Designing a small binder for a bacterial winged helix-turn-helix regulator

The target is a winged helix-turn-helix transcriptional regulator from a Bacteroidales bacterium, and the sequence used may be only one domain of it. Proteins of this family typically bind DNA and control whether genes are transcribed.

Target: MNACSCIYSMKEIMEVEVNKEKLERAAYVLKALSHETRLCVLIHLAENKEKSVSDLMKEVGCEQSLLSHHLTDLRAKGILKSRREGQRNLYSINNEQVIPLIECLLNYCK

The site considered here combines helices and loops of the target. Its greasy part includes L23, A26, A27, L30, L101, C104, L105 and Y108. Around these lie charged residues such as E12, E15, K20, K22 and K31, and a loop running through V16, E17, V18 and N19. A binder therefore meets both oily surface and charge.

The binder is a single chain of 75 residues, mostly helical.

Starting binder: NSIKEEIYEIMKKMYEKRKKKMSEKQRKIFEQILEYVKEAIEEGEDEDEIIAYGLLFALLVENPDNPFLLSLVVN

Here is the predicted structure of the unmutated complex.
């Protein structure tokens, strides 16, 4: 391999490099989703943009206090966001990269 | 061996099984992720973090041409 060939190979490798911060963020999201209830919540929110706690309770089959704990923690981790509508809190996915990740996970499991 | 080291060995086996069908660019990406995970284990990352890296790696290796999945980990 001549010197010019070697230089081009090095440039090609450097242009397609793993971003450590992105890798850590993707793993962080996957770690947060490693819970049946949390995954179920996110699947429903990916299908329907916003849902109240009571709507999610019906769909997930989870006690309110337990569900509220998961929703609050996912919000604190930046995965979900909420807004107040009257006396209700409506939850939605905060990070748009989460939805495609969920879809890939579901396809992988099929 | 620890569970973390077993996960790392599984990741290596998954990569080696598919390495032959990968481009040189794909191989570089997966080898960089393997090296990062090895360093994370040596630095004492907990089992939950290593499990998460293993799941991510499995998704990437099984879908090496998926541009969305690659965008999660490359510049």
């Amino acid at each position: 391999m001549n010197a010019c060939s070697c230089i081009y190979s090095m440039k090609e490798i450097m242009e397609v490099e793993v971003n450590k911060e992105k890798l850590e963020r993707a793993a962080y999201v996957l770690k947060a989703l490693s819970h049946e209830t949390r995954l179920c919540v996110l699947i429903h929110l990916a299908e329907n943009k916003e849902k109240s706690v009571s709507d999610l309770m019906k769909e997930v089959g989870c006690e309110q206090s337990l569900l509220s704990h998961h929703l609050t923690d996912l919000r604190a981790k930046g995965i979900l966001k909420s807004r107040r509508e009257g006396q209700r809190n409506l939850y939605s996915i905060n990070n748009e990269q989460v939805i495609p990740l969920i879809e890939c996970l579901l396809n992988y499991c099929k | 061996n620890s569970i973390k080291e077993e996960i790392y060995e599984i990741m290596k086996k998954m990569y080696e099984k598919r390495k032959k069908k990968m481009s040189e660019k794909q191989r570089k990406i997966f080898e960089q992720i393997l090296e990062y995970v090895k360093e994370a284990i040596e630095e004492g990352e907990d089992e939950d973090e290593i499990i998460a890296y293993g799941l991510l790696f499995a998704l990437l290796v099984e879908n090496p041409d998926n541009p969305f999945l690659l965008s999660l980990v490359v510049n």

The structures and the binding outcomes below all come from computation; none was measured in a laboratory. The starting binder has no dependable modelled placement on the target, so its contacts cannot be read. Each design changes the template, meaning the best binder up to that point, and is compared with it.

Q: Binder residue I29 sits in helix 2. What does I29→L do?

A: The change is predicted to be harmless, with binding about the same, and the template keeps I29. Neither version has a dependable placement, so no contacts can explain the result. Isoleucine and leucine are both greasy and equal in size, which may be why the swap matters little.

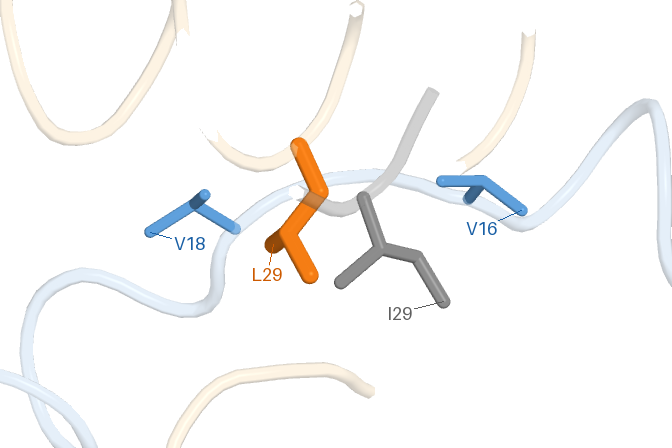
Close-up of I29→L with target residues V16 and V18; the old side chain is gray, the new one orange and the target's residues blue. These views use one predicted model apiece and draw its polar contacts as dashes; a bond that most other predictions lack is treated as absent in the text.

Q: What if helix 2 and the tail of the binder change together, with I33→V/V74→S?

A: Predicted binding is about the same, so the template is kept. I33→V trims a greasy side chain in helix 2, while V74→S puts a small polar one in the end loop. No reliable contacts are available before or after, and the pair cannot show what each change does alone.

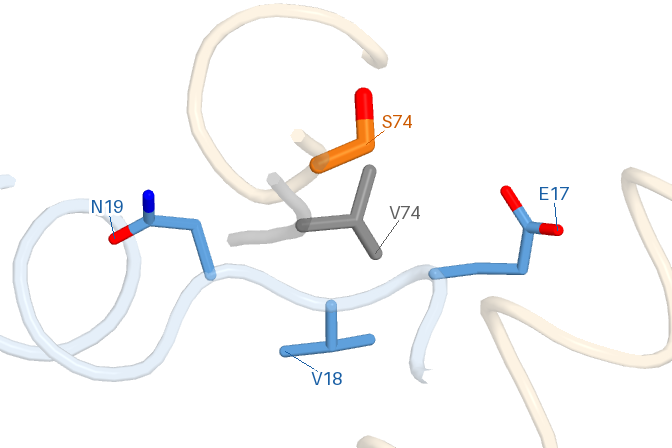
Close-up of V74→S with target residues E17, V18 and N19.

Q: The same end loop can be made greasier at one position and altered at the next. How does V74→L/N75→T fare?

A: This design is predicted to be neither better nor worse, and the template does not change. Leucine is larger than valine, and threonine, like asparagine, is polar. Without a dependable pose for either version, the contacts leave the result unexplained.

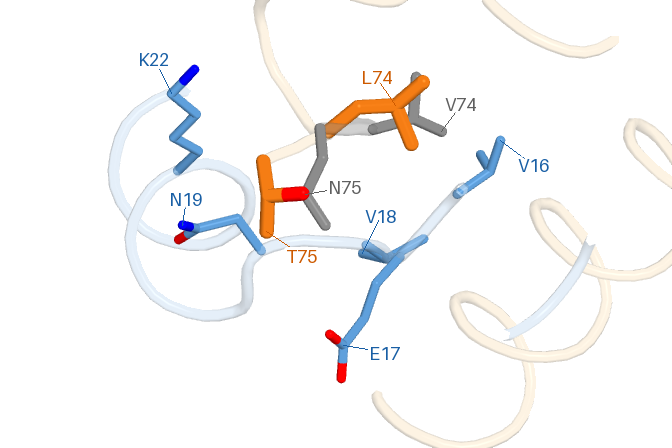
Close-up of V74→L/N75→T with target residues V16, E17, V18, N19 and K22.

Q: L69 lies in helix 4 of the binder. What follows from L69→R?

A: The design is predicted to bind worse, and L69 stays in the template. The change replaces a greasy side chain with a long, positively charged one. No contacts can be read with confidence, but the result would fit a position that prefers an oily side chain to a charge.

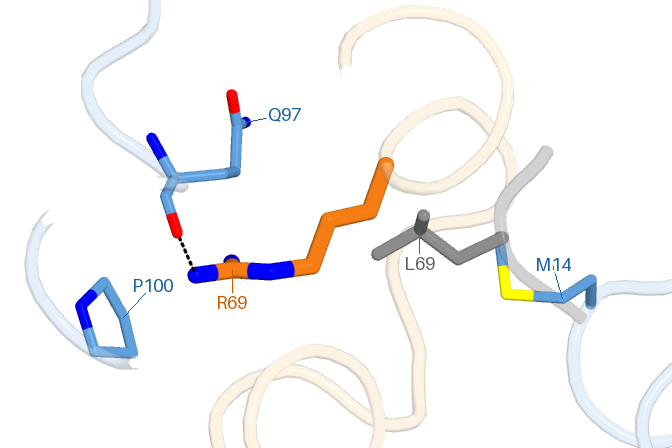
Close-up of L69→R, the old binder laid onto the new pose, with target residues M14, Q97 and P100.

Q: Positive charge can also be spread over three helices. What does K28→R/E62→R/L69→K do?

A: The modelled interface deteriorates, and the template remains as it was. K28→R in helix 2 keeps its charge, E62→R in helix 3 reverses one, and L69→K in helix 4 puts a charge where leucine was. The last echoes L69→R, which is also predicted to be harmful, but here the three changes cannot be separated, and no reliable contacts help.

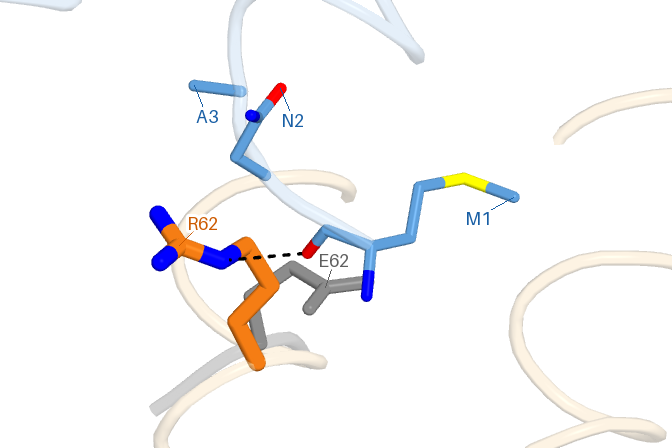
Close-up of E62→R, the old binder laid onto the new pose, with target residues M1, N2 and A3.

Q: Would a large aromatic side chain suit helix 3, as in L56→W?

A: It is predicted to be harmful, so L56 is retained. Both residues are greasy, but tryptophan is much bulkier. With no trustworthy placement for either version, crowding is only a possible reason.

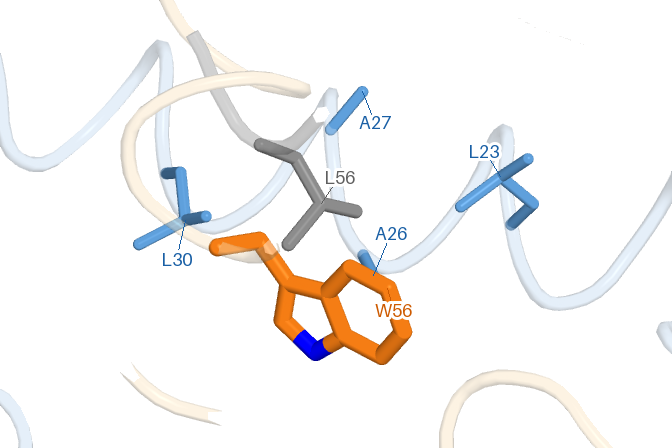
Close-up of L56→W with target residues L23, A26, A27 and L30.

Q: What happens when the charge in helix 2 is reversed by K28→E?

A: Predicted binding hardly moves, and the template still carries K28. Lysine is positive and glutamate negative, so this is a real chemical change. Yet neither version has contacts that can be trusted, and the lack of effect goes unexplained.

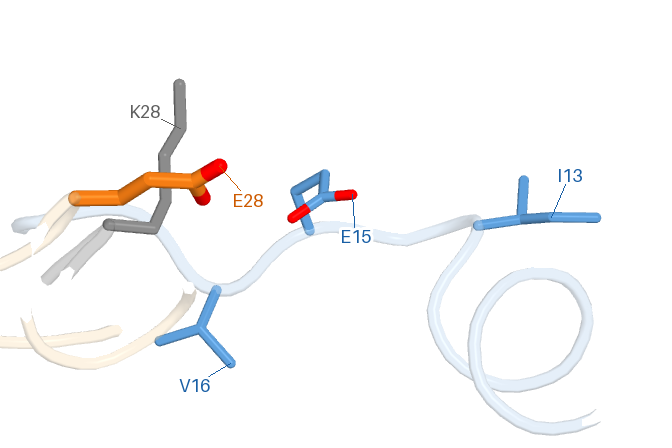
Close-up of K28→E with target residues I13, E15 and V16.

Q: A58 is a small residue in helix 3. What does shrinking it further, with A58→G, achieve?

A: It is predicted to be harmless, and the template keeps alanine. The change removes only a methyl group, which may be why so little happens. There are no dependable contacts to test that idea.

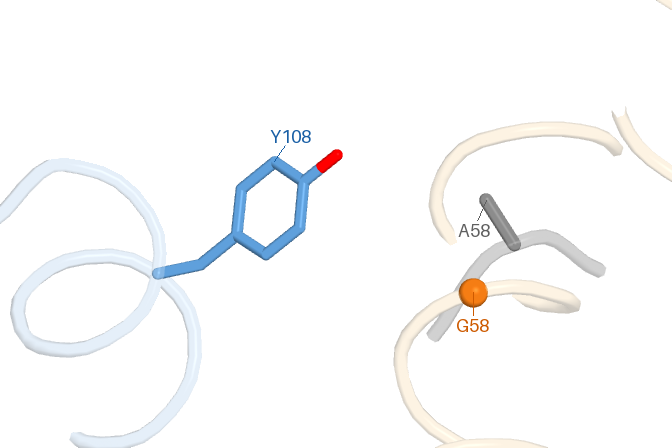
Close-up of A58→G with target residue Y108.

Q: Next come a greasy swap in helix 3 and another in the end loop: L59→M/V74→L. What is the outcome?

A: The design is predicted to bind better and becomes the new template. It also has a dependable modelled pose, where its predecessor had none. M59 now packs against target L30, C104 and Y108. L74 rests against target E17 and V18, and its backbone hydrogen-bonds to target K22. Methionine's long, greasy side chain plausibly suits that oily patch, but the two changes came together, so neither can claim the gain.

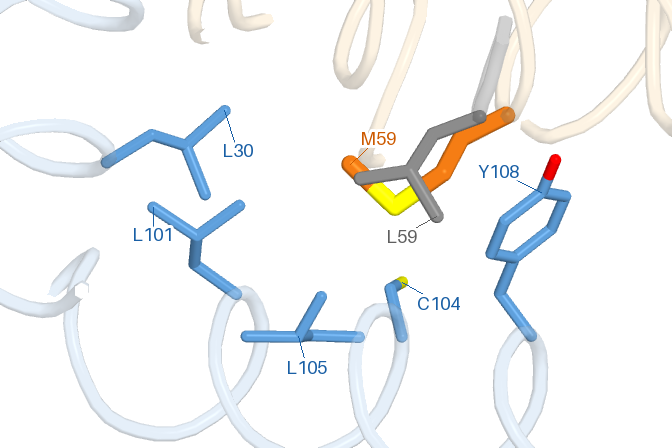
Close-up of L59→M with target residues L30, L101, C104, L105 and Y108.

Q: S71 is a small polar residue in helix 4. Can S71→M add useful greasy surface?

A: No, the modelled interface deteriorates, and the template keeps serine. S71 only grazes target K22 and Q97, and M71 only grazes K22. Elsewhere, binder L56 gains packing on A26 and L72 on L101, but M59 loses Y108 and F68 loses both Q97 and L101. The larger side chain may disturb its surroundings more than it contributes.

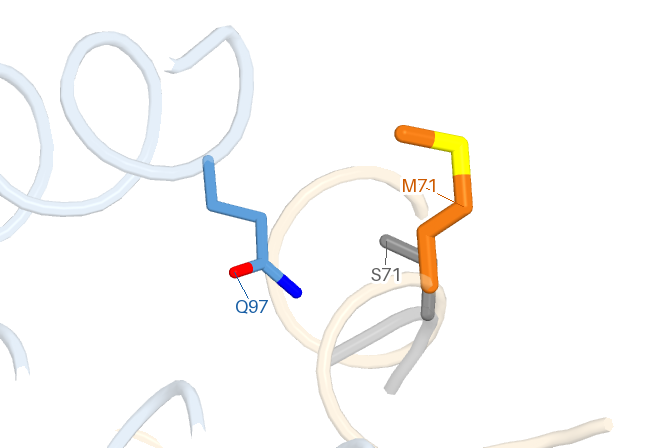
Close-up of S71→M with target residue Q97.

Q: E49, in helix 3, forms a salt bridge with target K31. What if it becomes neutral through E49→T?

A: The change is predicted to be helpful, and T49 is carried forward. The salt bridge gives way to a hydrogen bond to the same lysine. Binder A52 also gains packing on target L30, while V73 loses its contact with L23. Threonine is polar enough to keep a link to K31, but the contacts do not show clearly why it should beat glutamate.

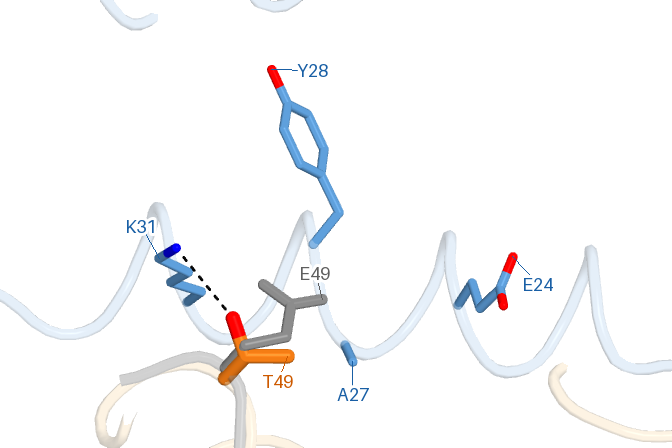
Close-up of E49→T with target residues E24, A27, Y28 and K31.

Q: What does F68→I/S71→Y/N75→H do to helix 4 and the loop after it?

A: It is predicted to bind much worse, and none of the three changes is kept. In the template, F68 packs on target Q97, P100, L101 and C104, S71 lightly touches K22 and Q97, and N75 packs on and hydrogen-bonds to N19. The new design has no dependable pose in which to look for these contacts. Losing the broad aromatic ring of F68 may contribute, but the trio does not isolate it.

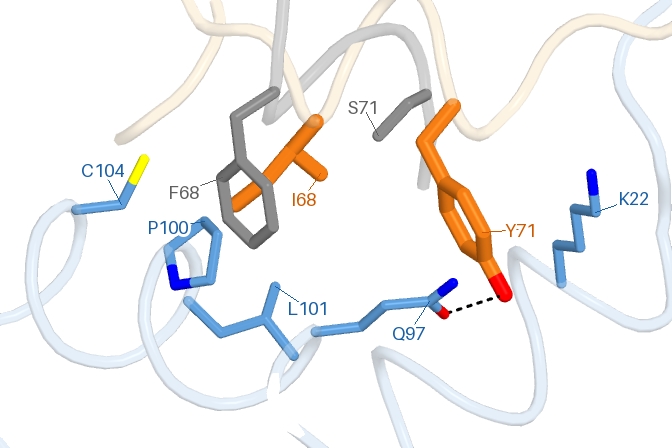
Close-up of F68→I/S71→Y with target residues K22, Q97, P100, L101 and C104.

Q: E24 lies in helix 2 and has no steady contact with the target. Does E24→P matter?

A: It is predicted to be harmless, with no real change in binding, and the template keeps glutamate. P24 has no steady contact either, which fits the small effect. Nearby, binder K25 and I29 both gain packing on target V16, though without a predicted benefit.

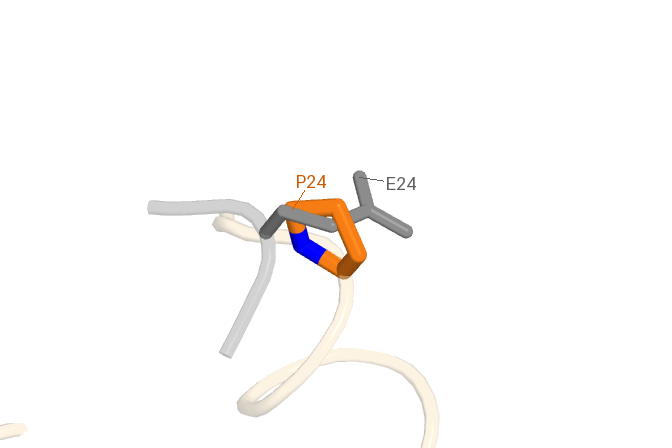
Close-up of E24→P, with no target residue close enough to be drawn.

Q: Two greasy residues of helix 3 can be resized in opposite directions. What does A52→I/L55→V do?

A: The modelled interface deteriorates badly, and both original residues stay. A52 packs on target A27, L30 and K31, and L55 on L105 and Y108. After the changes no dependable pose remains. The size of one or both side chains may no longer suit the surface, since one grows and the other shrinks, but their effects cannot be told apart.

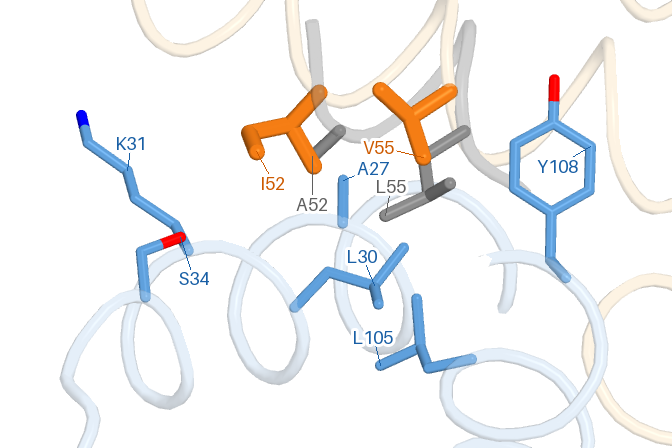
Close-up of A52→I/L55→V with target residues A27, L30, K31, S34, L105 and Y108.

Q: How does the design respond to Y53→R/N75→F, one change in helix 3 and one in the end loop?

A: It is predicted to bind worse, so the template is unchanged. Y53 packs on target L23 and A27, whereas R53 keeps only A27. N75 gives up its hydrogen bond to N19; F75 packs on E17, V18 and N19 and makes a backbone-to-backbone hydrogen bond with E17. Binder K25 and I29 gain V16 and V73 gains L23, while M59 loses L30. A charged arginine may suit greasy L23 less well than tyrosine, but the pair leaves the cause open.

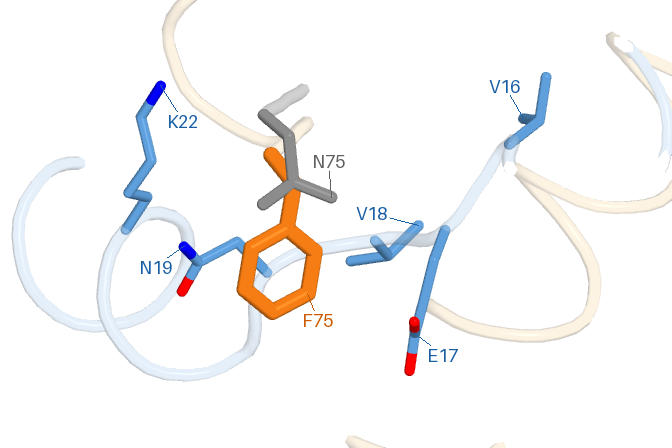
Close-up of N75→F with target residues V16, E17, V18, N19 and K22.

Q: A58→G, harmless on the starting binder, can be repeated on the current template. What happens now?

A: This time it is predicted to be helpful, and G58 enters the template. A58 packs on target Y108, while G58 barely meets it. Binder L55 also loses its packing on L105 and Y108. The listed contacts only shrink, so they do not explain the gain. Relief of crowding beside the large tyrosine is one possibility.

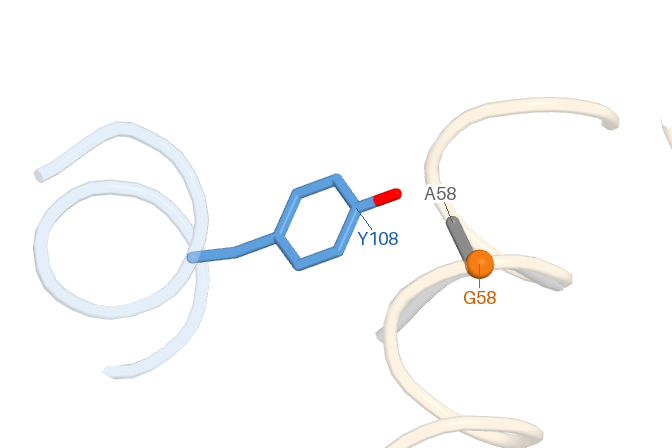
Close-up of A58→G with target residue Y108.

Q: Y36 in helix 2 packs on target V18, K20 and L23. Is its aromatic ring needed, or will Y36→D serve?

A: Predicted binding stays about level, so the change is harmless and Y36 remains in the template. D36 keeps its contacts with K20 and L23 but loses V18. A negative charge near positive K20 may offset the lost greasy surface.

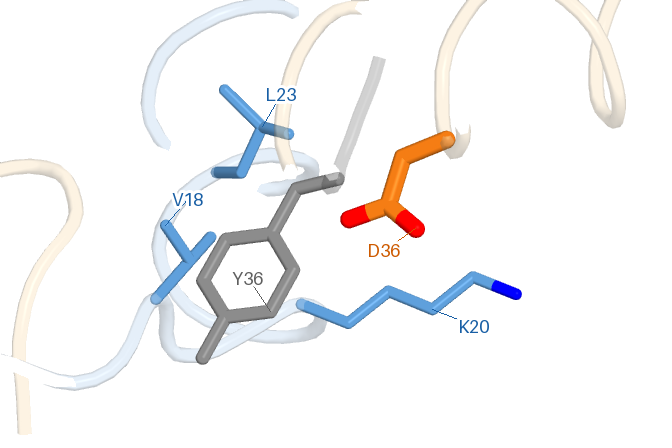
Close-up of Y36→D with target residues V18, K20 and L23.

Q: L69 can also be exchanged for another greasy residue. What does L69→M do?

A: The design is predicted to bind far worse, and leucine is kept. Both residues pack on target C104, so the direct contact does not explain the drop. Elsewhere, A52 loses L30 and F68 loses Q97 and L101, although L56 gains A26, L72 gains L101 and V73 gains L23. Methionine is more flexible than leucine and may fit less well here, but that is only an inference.

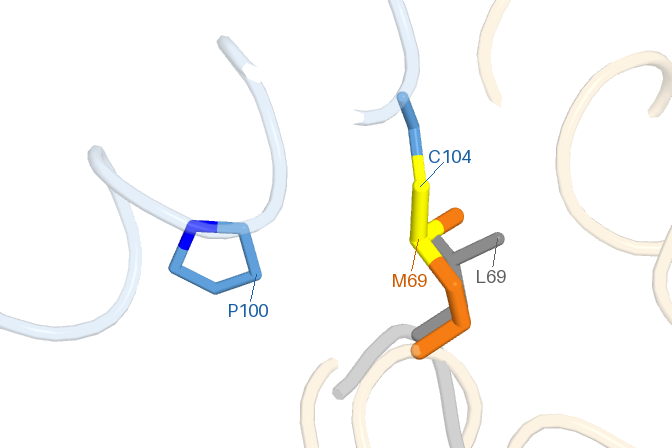
Close-up of L69→M with target residues P100 and C104.

Q: Finally, M14→D/E24→P/V73→I touches helices 1, 2 and 4 of the binder. What is the result?

A: The modelled interface improves, and all three changes are carried forward. Binder M14 barely touches target Y108, and D14 has no steady contact. P24 now packs on target I13. I73 keeps the backbone-to-backbone hydrogen bond that V73 makes with N19 and adds packing on L23, as its larger greasy side chain might allow. Binder K28, itself unchanged, gains side-chain hydrogen bonds to the backbone of target I13, M14 and V16. E24→P alone is predicted to be harmless, but the three changes together do not reveal which matters most.

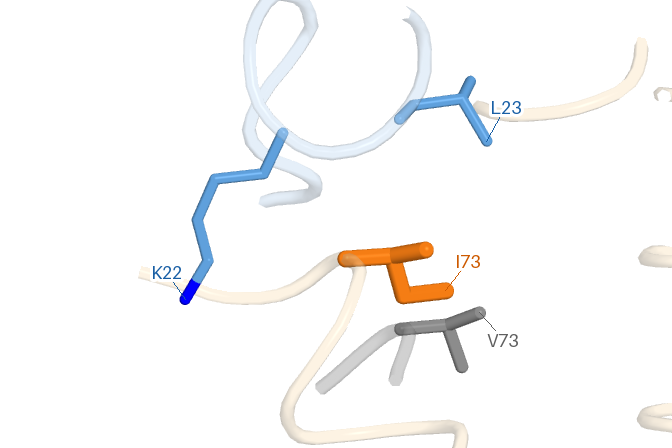
Close-up of V73→I with target residues K22 and L23.

This last design is the overall best, predicted to bind far better than the starting binder and with a dependable modelled pose. It carries M14→D, E24→P, E49→T, A58→G, L59→M, V73→I and V74→L.

Final binder: NSIKEEIYEIMKKDYEKRKKKMSPKQRKIFEQILEYVKEAIEEGEDEDTIIAYGLLFGMLVENPDNPFLLSLILN

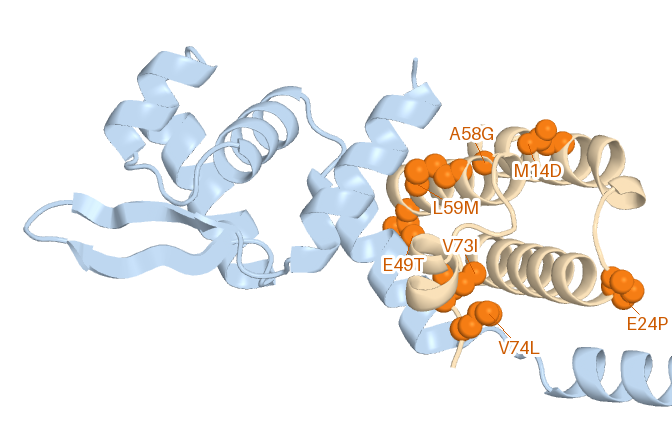
The whole final complex, with the target pale blue, the binder pale orange, and the side chains that differ from the start shown as orange spheres.

Q: What does this target want from a binder?

A: The predictions favor a greasy core from binder helices 3 and 4. A52, L55, M59, F68 and L69 cover target A27, L30, L101, C104, L105 and Y108. Leucine at 69 is the best supported: arginine and methionine are each predicted to be harmful there, and lysine fares no better in company. Small A52, L55 and aromatic F68 also look worth keeping, though their replacements were tried only in combinations. Glycine at 58 is favored once the binder has a dependable pose.

Helix 2 covers the target's V16 to L23 stretch with I29, Q32, I33 and Y36, and it looks more forgiving. I29→L and Y36→D are each predicted to be harmless. K28 hydrogen-bonds to the target's backbone in the final model, but K28→E was tested only before a dependable pose existed, so its importance is unsettled.

Target K20 and K31 suit negative or polar partners: E39 and D46 form salt bridges with them, and T49 hydrogen-bonds to K31. At the binder's end, greasy I73 and L74 sit beside N75, which bonds to N19. Phenylalanine and histidine at 75 appear only in losing combinations, so asparagine is a cautious choice.

The predictions advise against charge at 69, tryptophan at 56 and methionine at 71. More greasy surface is not automatically better; size and position matter as well.